# Shaping a nanobody against a Nocardiopsis integrase

The surface this nanobody covers is a patchwork of loops and helices, with aromatic side chains lying among charged and polar ones. It belongs to a site-specific integrase from Nocardiopsis, possibly a single domain of that protein. No binding measurements stand behind this article: every structure and outcome is a prediction.

The target sequence: MVWTPGRVERWEKGGTVPGEVMVWTPEQTRTFLEHSRKYVWLYPLFHLIAVKGLRRGEAVGLPWAHTRLTDAEADIRTQVVQLSWTTLTSTPKSEAGQRTITLDADTVKVLRGWKKFQNQARLKAGPEWVDSGLVFTRQNGEGWWPSHVSDWFARVARAAGLPPITLHGLRHGAASMALAAGTDVKVVSVELGHSTAHFTQDTYQTVFPDVAKAAAEATAALLCGAAAPAGSGGVVPMR

The starting nanobody: QVQLVESGGGLVQPGRSLRLSCAASGYSFRLADVAWYRQAPGKQRELVASIWAALPDDYADSVKGRFTISRDNGKNTVYLQMNSLKPEDTAVYYCNVEGKDYWGQGTQVTVSS

Modelled complex:
């Protein structure tokens, strides 16, 4: 369910939060990412989830050894599960969710800048650095606890004046934006590990009705152009 | 062996102040993330304040503007300055290293007339 202007207004006046999984619009997501940039140690993690739709535990557990910035790829093979002190139902490591994702040029740039920053912090920390091998670390080199990432996500979103969503909602937003940009539903499902496809259709129609229609028309035109002259309904052989 | 020792609790009247201390041994607070939690009788433990090495200090809405978290790395100690205390602040206060199972035994704070 999307935070439409009407739903935002009701939330601002009465604090109403729908019971459904809520999703930000692209503008709200952009606002979040701009505000999150000053949280240097978490911004690249939030960026990756917002753009590629990783699960919280997958992002927290992503090692540099599985991240190939030169090839613009990352292997999603493991996730961090938080246990103990809370009554969380543990989720076993999902073998069905193992996949390789493609990184866009902007995300590669973000991760390269982050890697440089992290290396400088490692040198400054010296012997106190914990060499976790993880992409996303705290200042001492240890990975984030998943619950802390969610807590800070909520705090940053609130500081940005945004209506509440979860990191799961941020991931659904990534799926919806990929569909709006013309990515095949099946490709989106594979890159997200098959968990979001059912939800995405209603969100996609709500947020991007004109973009979805334009993408459908562009697809039809491409097929007609490949088989026929532009603007024709007939099929004409190439050469 | 990691030990966290809370101190500075006590019985005070509403509107007064207390300063809690959490001293660590066997673990360095320099690059650590440390939080104060509290638990009142019959209630769940709740976050009060956290000091992060790489993120802003964070406060529960109920204490924002009244409580201040700080650290002294020379003494390997984290503090919670509690001003304008209210009866609702009555609880056992615990410090914790965020992301680890390192807890102290707690210190009792009682705000009563």
């Amino acid at each position: 369910m999307v935070w439409t202007p009407g739903r935002v207004e009701r939330w601002e006046k009465g604090g109403t939060v729908p019971g459904e999984v809520m999703v930000w619009t692209p503008e709200q997501t952009r606002t979040f990412l701009e505000h999150s940039r000053k949280y240097v140690w978490l911004y690249p993690l939030f960026h990756l989830i917002a753009v590629k739709g990783l699960r919280r535990g997958e992002a927290v557990g992503l090692p540099w050894a599985h991240t190939r910035l030169t090839d613009a790829e990352a292997d999603i093979r493991t996730q961090v599960v938080q246990l103990s002190w809370t009554t969380l139902t543990s989720t076993p490591k999902s073998e069905a969710g193992q996949r390789t994702i493609t990184l866009d040029a902007d995300t590669v740039k973000v991760l390269r800048g982050w890697k440089k920053f992290q290396n400088q912090a490692r040198l400054k920390a010296g012997p106190e650095w914990v060499d976790s091998g993880l992409v996303f670390t705290r200042q001492n080199g240890e990975g984030w606890w998943p619950s802390h990432v969610s807590d800070w996500f909520a705090r940053v979103a609130r500081a940005a004046g945004l209506p509440p969503i979860t990191l799961h909602g941020l991931r659904h937003g990534a799926a919806s934006m990929a569909l709006a940009a013309g990515t095949d539903v099946k490709v989106v499902s594979v890159e997200l590990g098959h968990s979001t496809a059912h939800f995405t259709q209603d969100t996609y129609q709500t947020v991007f009705p004109d973009v979805a229609k334009a993408a459908a028309e562009a697809t039809a035109a491409l097929l007609c152009g490949a088989a026929a002259p532009a603007g024709s309904g007939g099929v004409v052989p190439m050469r | 062996q990691v030990q966290l020792v809370e101190s500075g609790g006590g019985l005070v009247q509403p509107g007064r102040s207390l300063r809690l201390s959490c001293a660590a041994s066997g673990y360095s607070f320099r690059l650590a993330d440390v939080a104060w939690y509290r638990q009142a009788p019959g209630k769940q433990r709740e976050l009060v304040a956290s000091i992060w090495a790489a993120l802003p200090d964070d406060y529960a809405d109920s204490v924002k503007g009244r409580f201040t978290i700080s650290r002294d790395n020379g003494k390997n100690t984290v503090y919670l300055q509690m001003n304008s205390l209210k009866p609702e602040d009555t609880a056992v206060y615990y410090c914790n290293v965020e992301g680890k199972d390192y807890w102290g035994q707690g210190t009792q704070v009682t705000v009563s007339s």

Residues are numbered sequentially along each chain, without an antibody numbering scheme. Each variant is built on, and compared with, the baseline, meaning the best design so far.

## 1. What happens with L55A/G99L?

Predicted affinity falls sharply. In the starting design, the binder's L55 in CDR2 nestles against the target's Y39, L42, W144 and W152, while G99 in CDR3 only grazes R138, W145 and H148. Alanine offers less hydrophobic surface and leucine may crowd the glycine's space, but the variant has no reliable pose to test either idea.

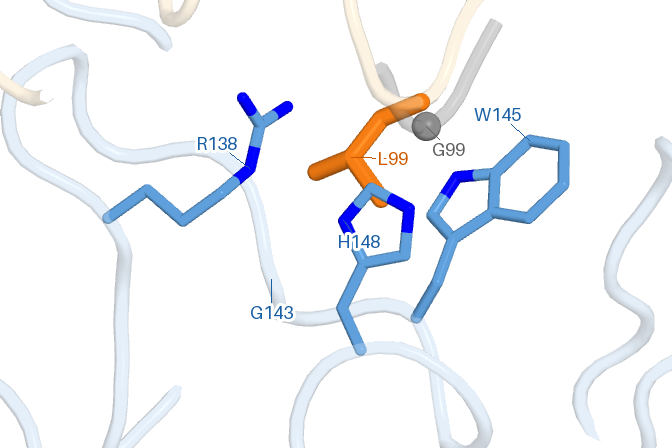
G99L near the target's R138, W145 and H148, with the old side chain gray, the new one orange and target residues blue. Dashes in these pictures mark polar contacts in a single prediction; a bond that most other predictions lack is treated as absent in the text.

## 2. Does D101E make a difference?

It ranks about the same, and the baseline stays. The longer CDR3 side chain rests against the target's W85, which aspartate hardly reaches, but the contact seems to add little.

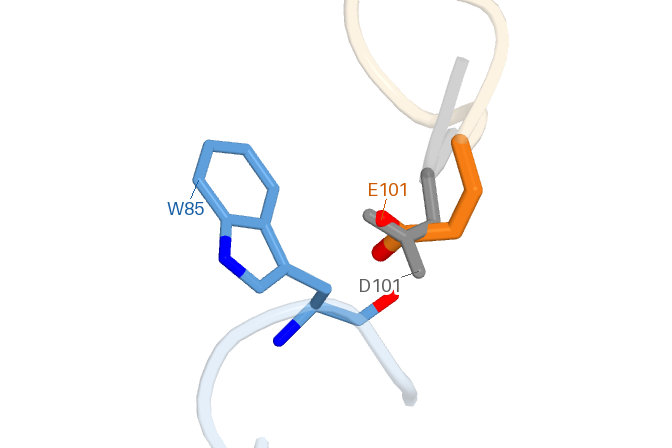
D101E beside the target's W85.

## 3. How does A53V/E98L fare?

This variant ranks better and becomes the baseline. Valine in CDR2 lies against the target's Q139, as alanine does. In CDR3, leucine gives up glutamate's hydrogen bond to the target's H148 but keeps both the packing there and the backbone hydrogen bond to R138. Removing a partly buried charge could help, as could valine's extra bulk; their effects cannot be separated.

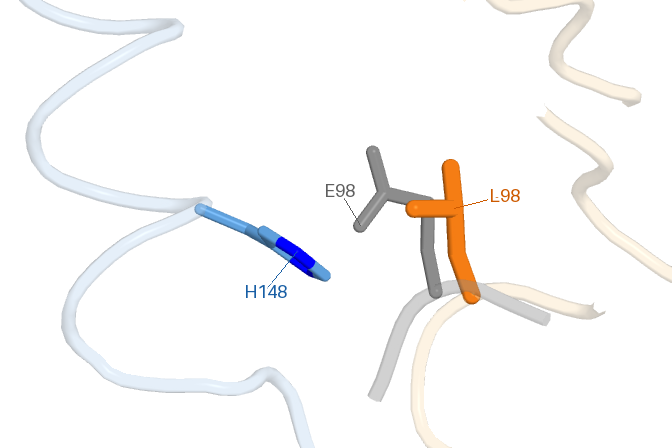
E98L next to the target's H148.

## 4. What comes of S28L/R30H/A54K/G99V?

It ranks far worse and is dropped. In the baseline's CDR1, S28 hydrogen-bonds to the target's E128, and R30 forms a salt bridge with E128 and a hydrogen bond to the A125 backbone. Leucine and histidine are poor stand-ins for that chemistry. Lysine also brings charge where A54 meets the target's W41, and valine adds bulk at 99. With no dependable pose, the cause remains open.

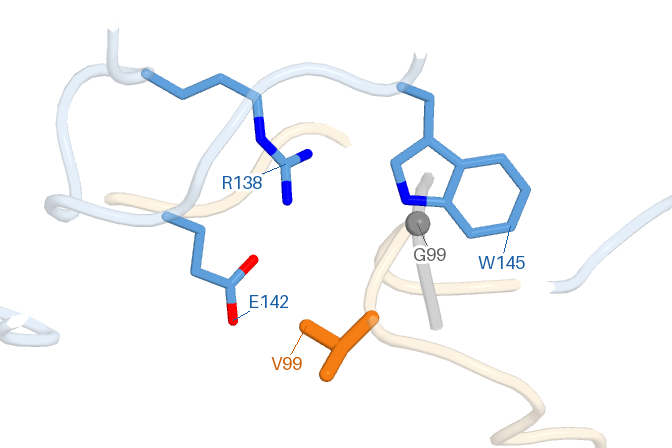
G99V with the target's R138, E142 and W145.

## 5. Where does V53L/P56W lead?

Predicted affinity falls steeply, so the baseline holds. Leucine still meets the target's Q139, but tryptophan keeps only Y39 of proline's partners, Y39 and W152. Elsewhere, the binder's L31 loses its packing with Q139, L55 with W144, and D58 with R155. Larger side chains, or the loss of proline's rigidity, may unseat CDR2.

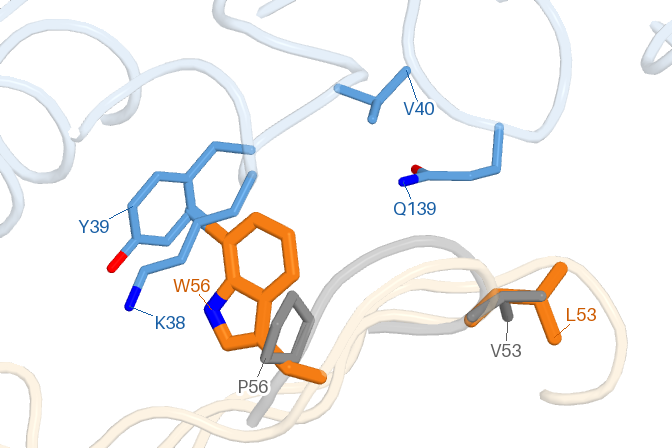
P56W and V53L near the target's Y39 and Q139, with the old binder laid onto the new pose.

## 6. Does K100R matter?

Predicted affinity is essentially unchanged, and lysine stays. Both CDR3 side chains form a salt bridge with the target's E142. Arginine packs against it too, but either positive residue appears to suffice.

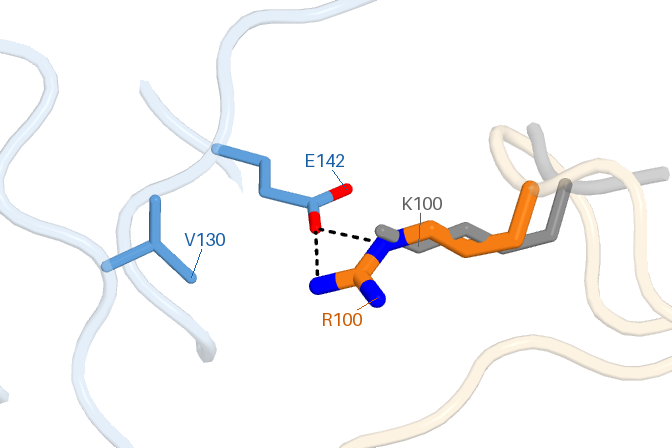
K100R with the target's V130 and E142.

## 7. What about L98K?

The ranking barely moves, and leucine is kept. Lysine preserves the backbone hydrogen bond to the target's R138 and the packing on H148, probably through its hydrocarbon stem. Position 98 therefore seems not to need a strictly hydrophobic residue.

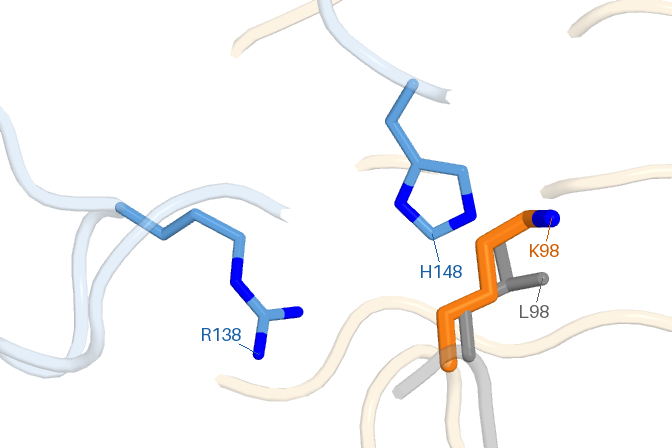
L98K beside the target's R138 and H148.

## 8. What does D58W do?

Predicted affinity rises, making this the new baseline. Tryptophan forfeits aspartate's salt bridge with the target's R155 while still packing against R155 and W152. A broad nonpolar side chain plausibly covers that helical surface better. The gain may also be indirect: the binder's framework residue D61 now forms a salt bridge with R158, and D101 settles against W85.

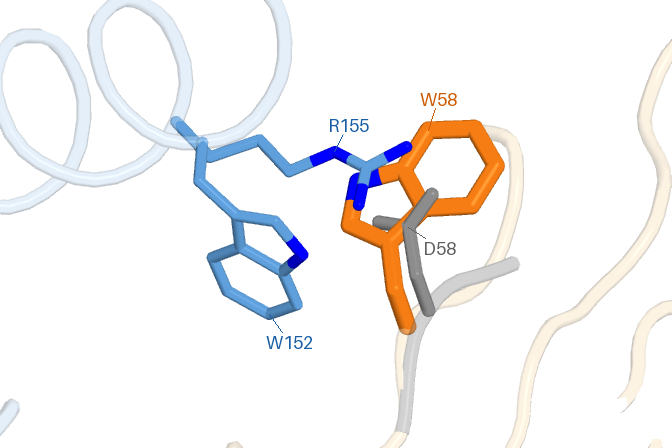
D58W alongside the target's W152 and R155.

## 9. How does V53N/A54W/L55M/G99Y compare?

It ranks much worse and is set aside. Asparagine stays on the target's Q139, tryptophan reaches beyond W41 to F117, and methionine trades W144 for W41. Tyrosine, replacing a glycine whose backbone bonds to W145, packs among R138, W144, W145 and H148, with hydrogen bonds to H148 and the W145 backbone.

Meanwhile, the binder's L31 loses Q139, W58 loses W152, and L98 loses its backbone bond to R138. The added bulk may buy local contacts at the expense of overall fit.

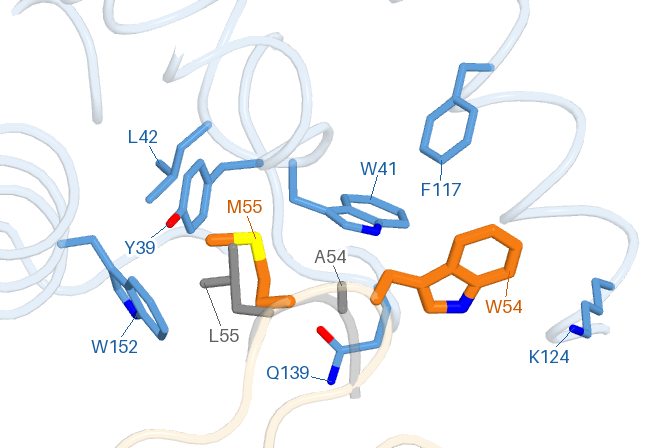
L55M and A54W among the target's Y39, W41, L42, F117 and W152.

## 10. What follows from W58Y?

The variant ranks level with the baseline, which keeps tryptophan. Tyrosine lies against the target's R155 but no longer W152, suggesting that R155 is the more important partner.

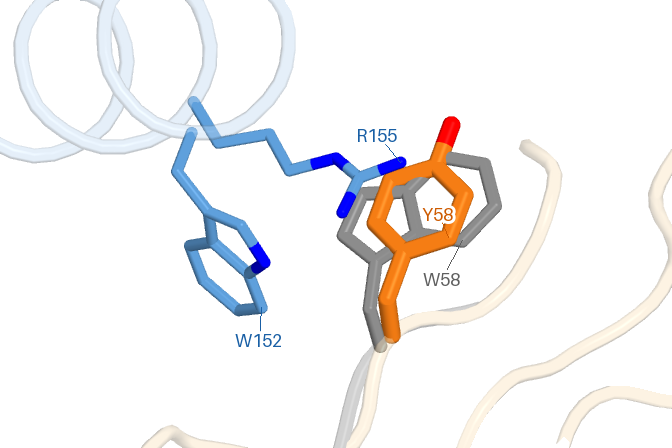
W58Y near the target's W152 and R155.

## 11. How does L55E/W58I turn out?

Predicted affinity holds roughly steady, and neither substitution is kept. Glutamate leaves the target's Y39, L42 and W144, stays against W152 and hydrogen-bonds to Q139. Isoleucine retains tryptophan's packing on W152 and R155. The binder's A54 gains Q139, while the D61–R158 and D101–W85 contacts disappear.

New contacts may offset the losses. In this combination, at least, 55 need not be hydrophobic, nor 58 aromatic.

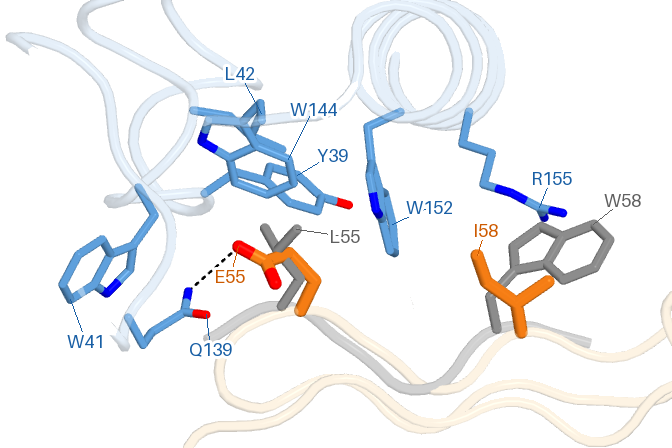
L55E and W58I with the target's Y39, L42, Q139, W144, W152 and R155.

## 12. What is the effect of A32S/S50D/A54G/G99R?

This combination ranks better and takes over as the baseline. In CDR2, aspartate at 50 turns a glancing contact with the target's R155 into a salt bridge. Arginine at 99 replaces glycine's backbone bond to W145 with packing on W145 and R138 and a salt bridge to E142, despite sitting near R138's like charge. Serine at 32 only brushes Q139, as alanine does, and glycine at 54 largely withdraws from W41.

Around them, the binder's L55 shifts from W144 to W41, W52 gains R138, W58 loses W152, and the backbone bond to R138 passes from L98 to V53. The new charge pairs are a plausible explanation, though no substitution is tested alone.

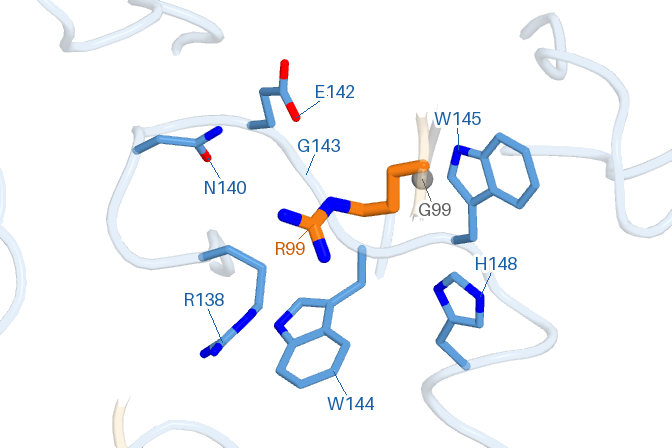
G99R among the target's R138, E142, W145 and H148.

## 13. What happens with W58D/R99G?

Predicted affinity falls, so W58 and R99 remain. Aspartate restores its salt bridge with the target's R155, and glycine its backbone bond to W145, but arginine's packing and its bridge to E142 vanish. In CDR1, L31 loses its packing on E128, and both L31 and D33 lose hydrogen bonds to Q139. The result supports W58 and R99 as a pair, without dividing the credit.

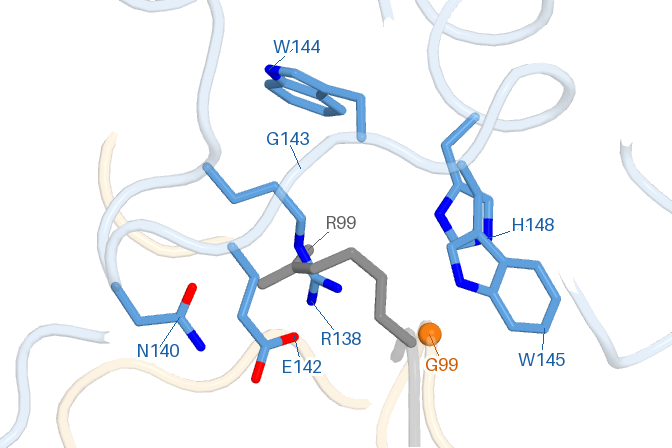
R99G near the target's R138, E142 and W145.

## 14. How does D33Y/L55D rank?

It ranks far below the baseline and is discarded. Tyrosine cannot reproduce the salt bridge from CDR1's D33 to the target's R138, and may also disturb the hydrogen bond to Q139. Aspartate puts a short, charged side chain where leucine meets Y39, W41, L42 and W152. Since the longer glutamate is tolerated in variant 11, charge at 55 is unlikely to be the whole story. The pose is too uncertain to say more.

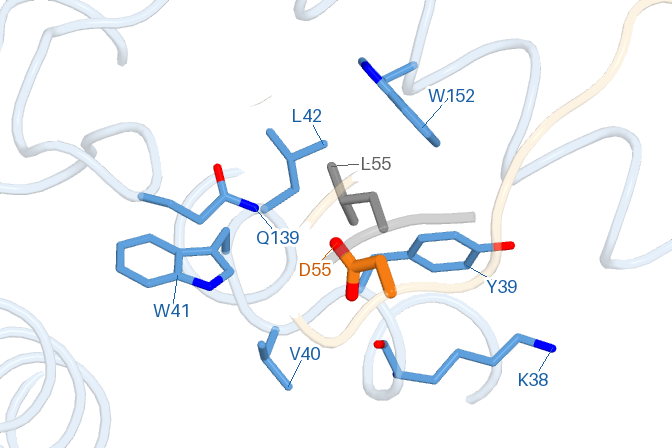
L55D with the target's Y39, W41, L42 and W152.

## What does this target want from a binder?

The best design is variant 12, carrying A32S/S50D/A53V/A54G/D58W/E98L/G99R. It ranks far better than the start, and its interface is modelled with confidence.

Its sequence: QVQLVESGGGLVQPGRSLRLSCAASGYSFRLSDVAWYRQAPGKQRELVADIWVGLPDWYADSVKGRFTISRDNGKNTVYLQMNSLKPEDTAVYYCNVLRKDYWGQGTQVTVSS

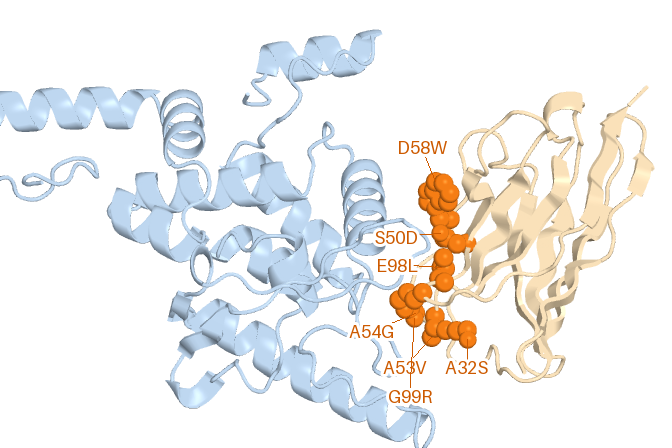
The final complex, with the target pale blue, the binder pale orange and side chains that differ from the start as orange spheres.

The predictions favor a CDR2 that fits the target's aromatic patch. The binder's W52 lies against R138, W144, H148 and W152, although it is never varied, while L55 and P56 cover Y39 and W152. Position 58 does well with a large, uncharged side chain against R155. Valine suits 53, and either leucine or lysine serves at 98, against H148.

Around this core, the favored design matches charges. Positive binder residues face target acids: R30 with E128, and R99 and K100 with E142. Binder aspartates face target arginines: D33 with R138, D50 with R155, and D61 with R158. L31 and D33 also hold Q139 through hydrogen bonds.

The predictions caution against shortening residue 55, enlarging several CDR2 residues together, removing CDR1's charge pairs, or placing leucine, valine or tyrosine at 99. Each warning comes from combined substitutions, so none convicts a single residue.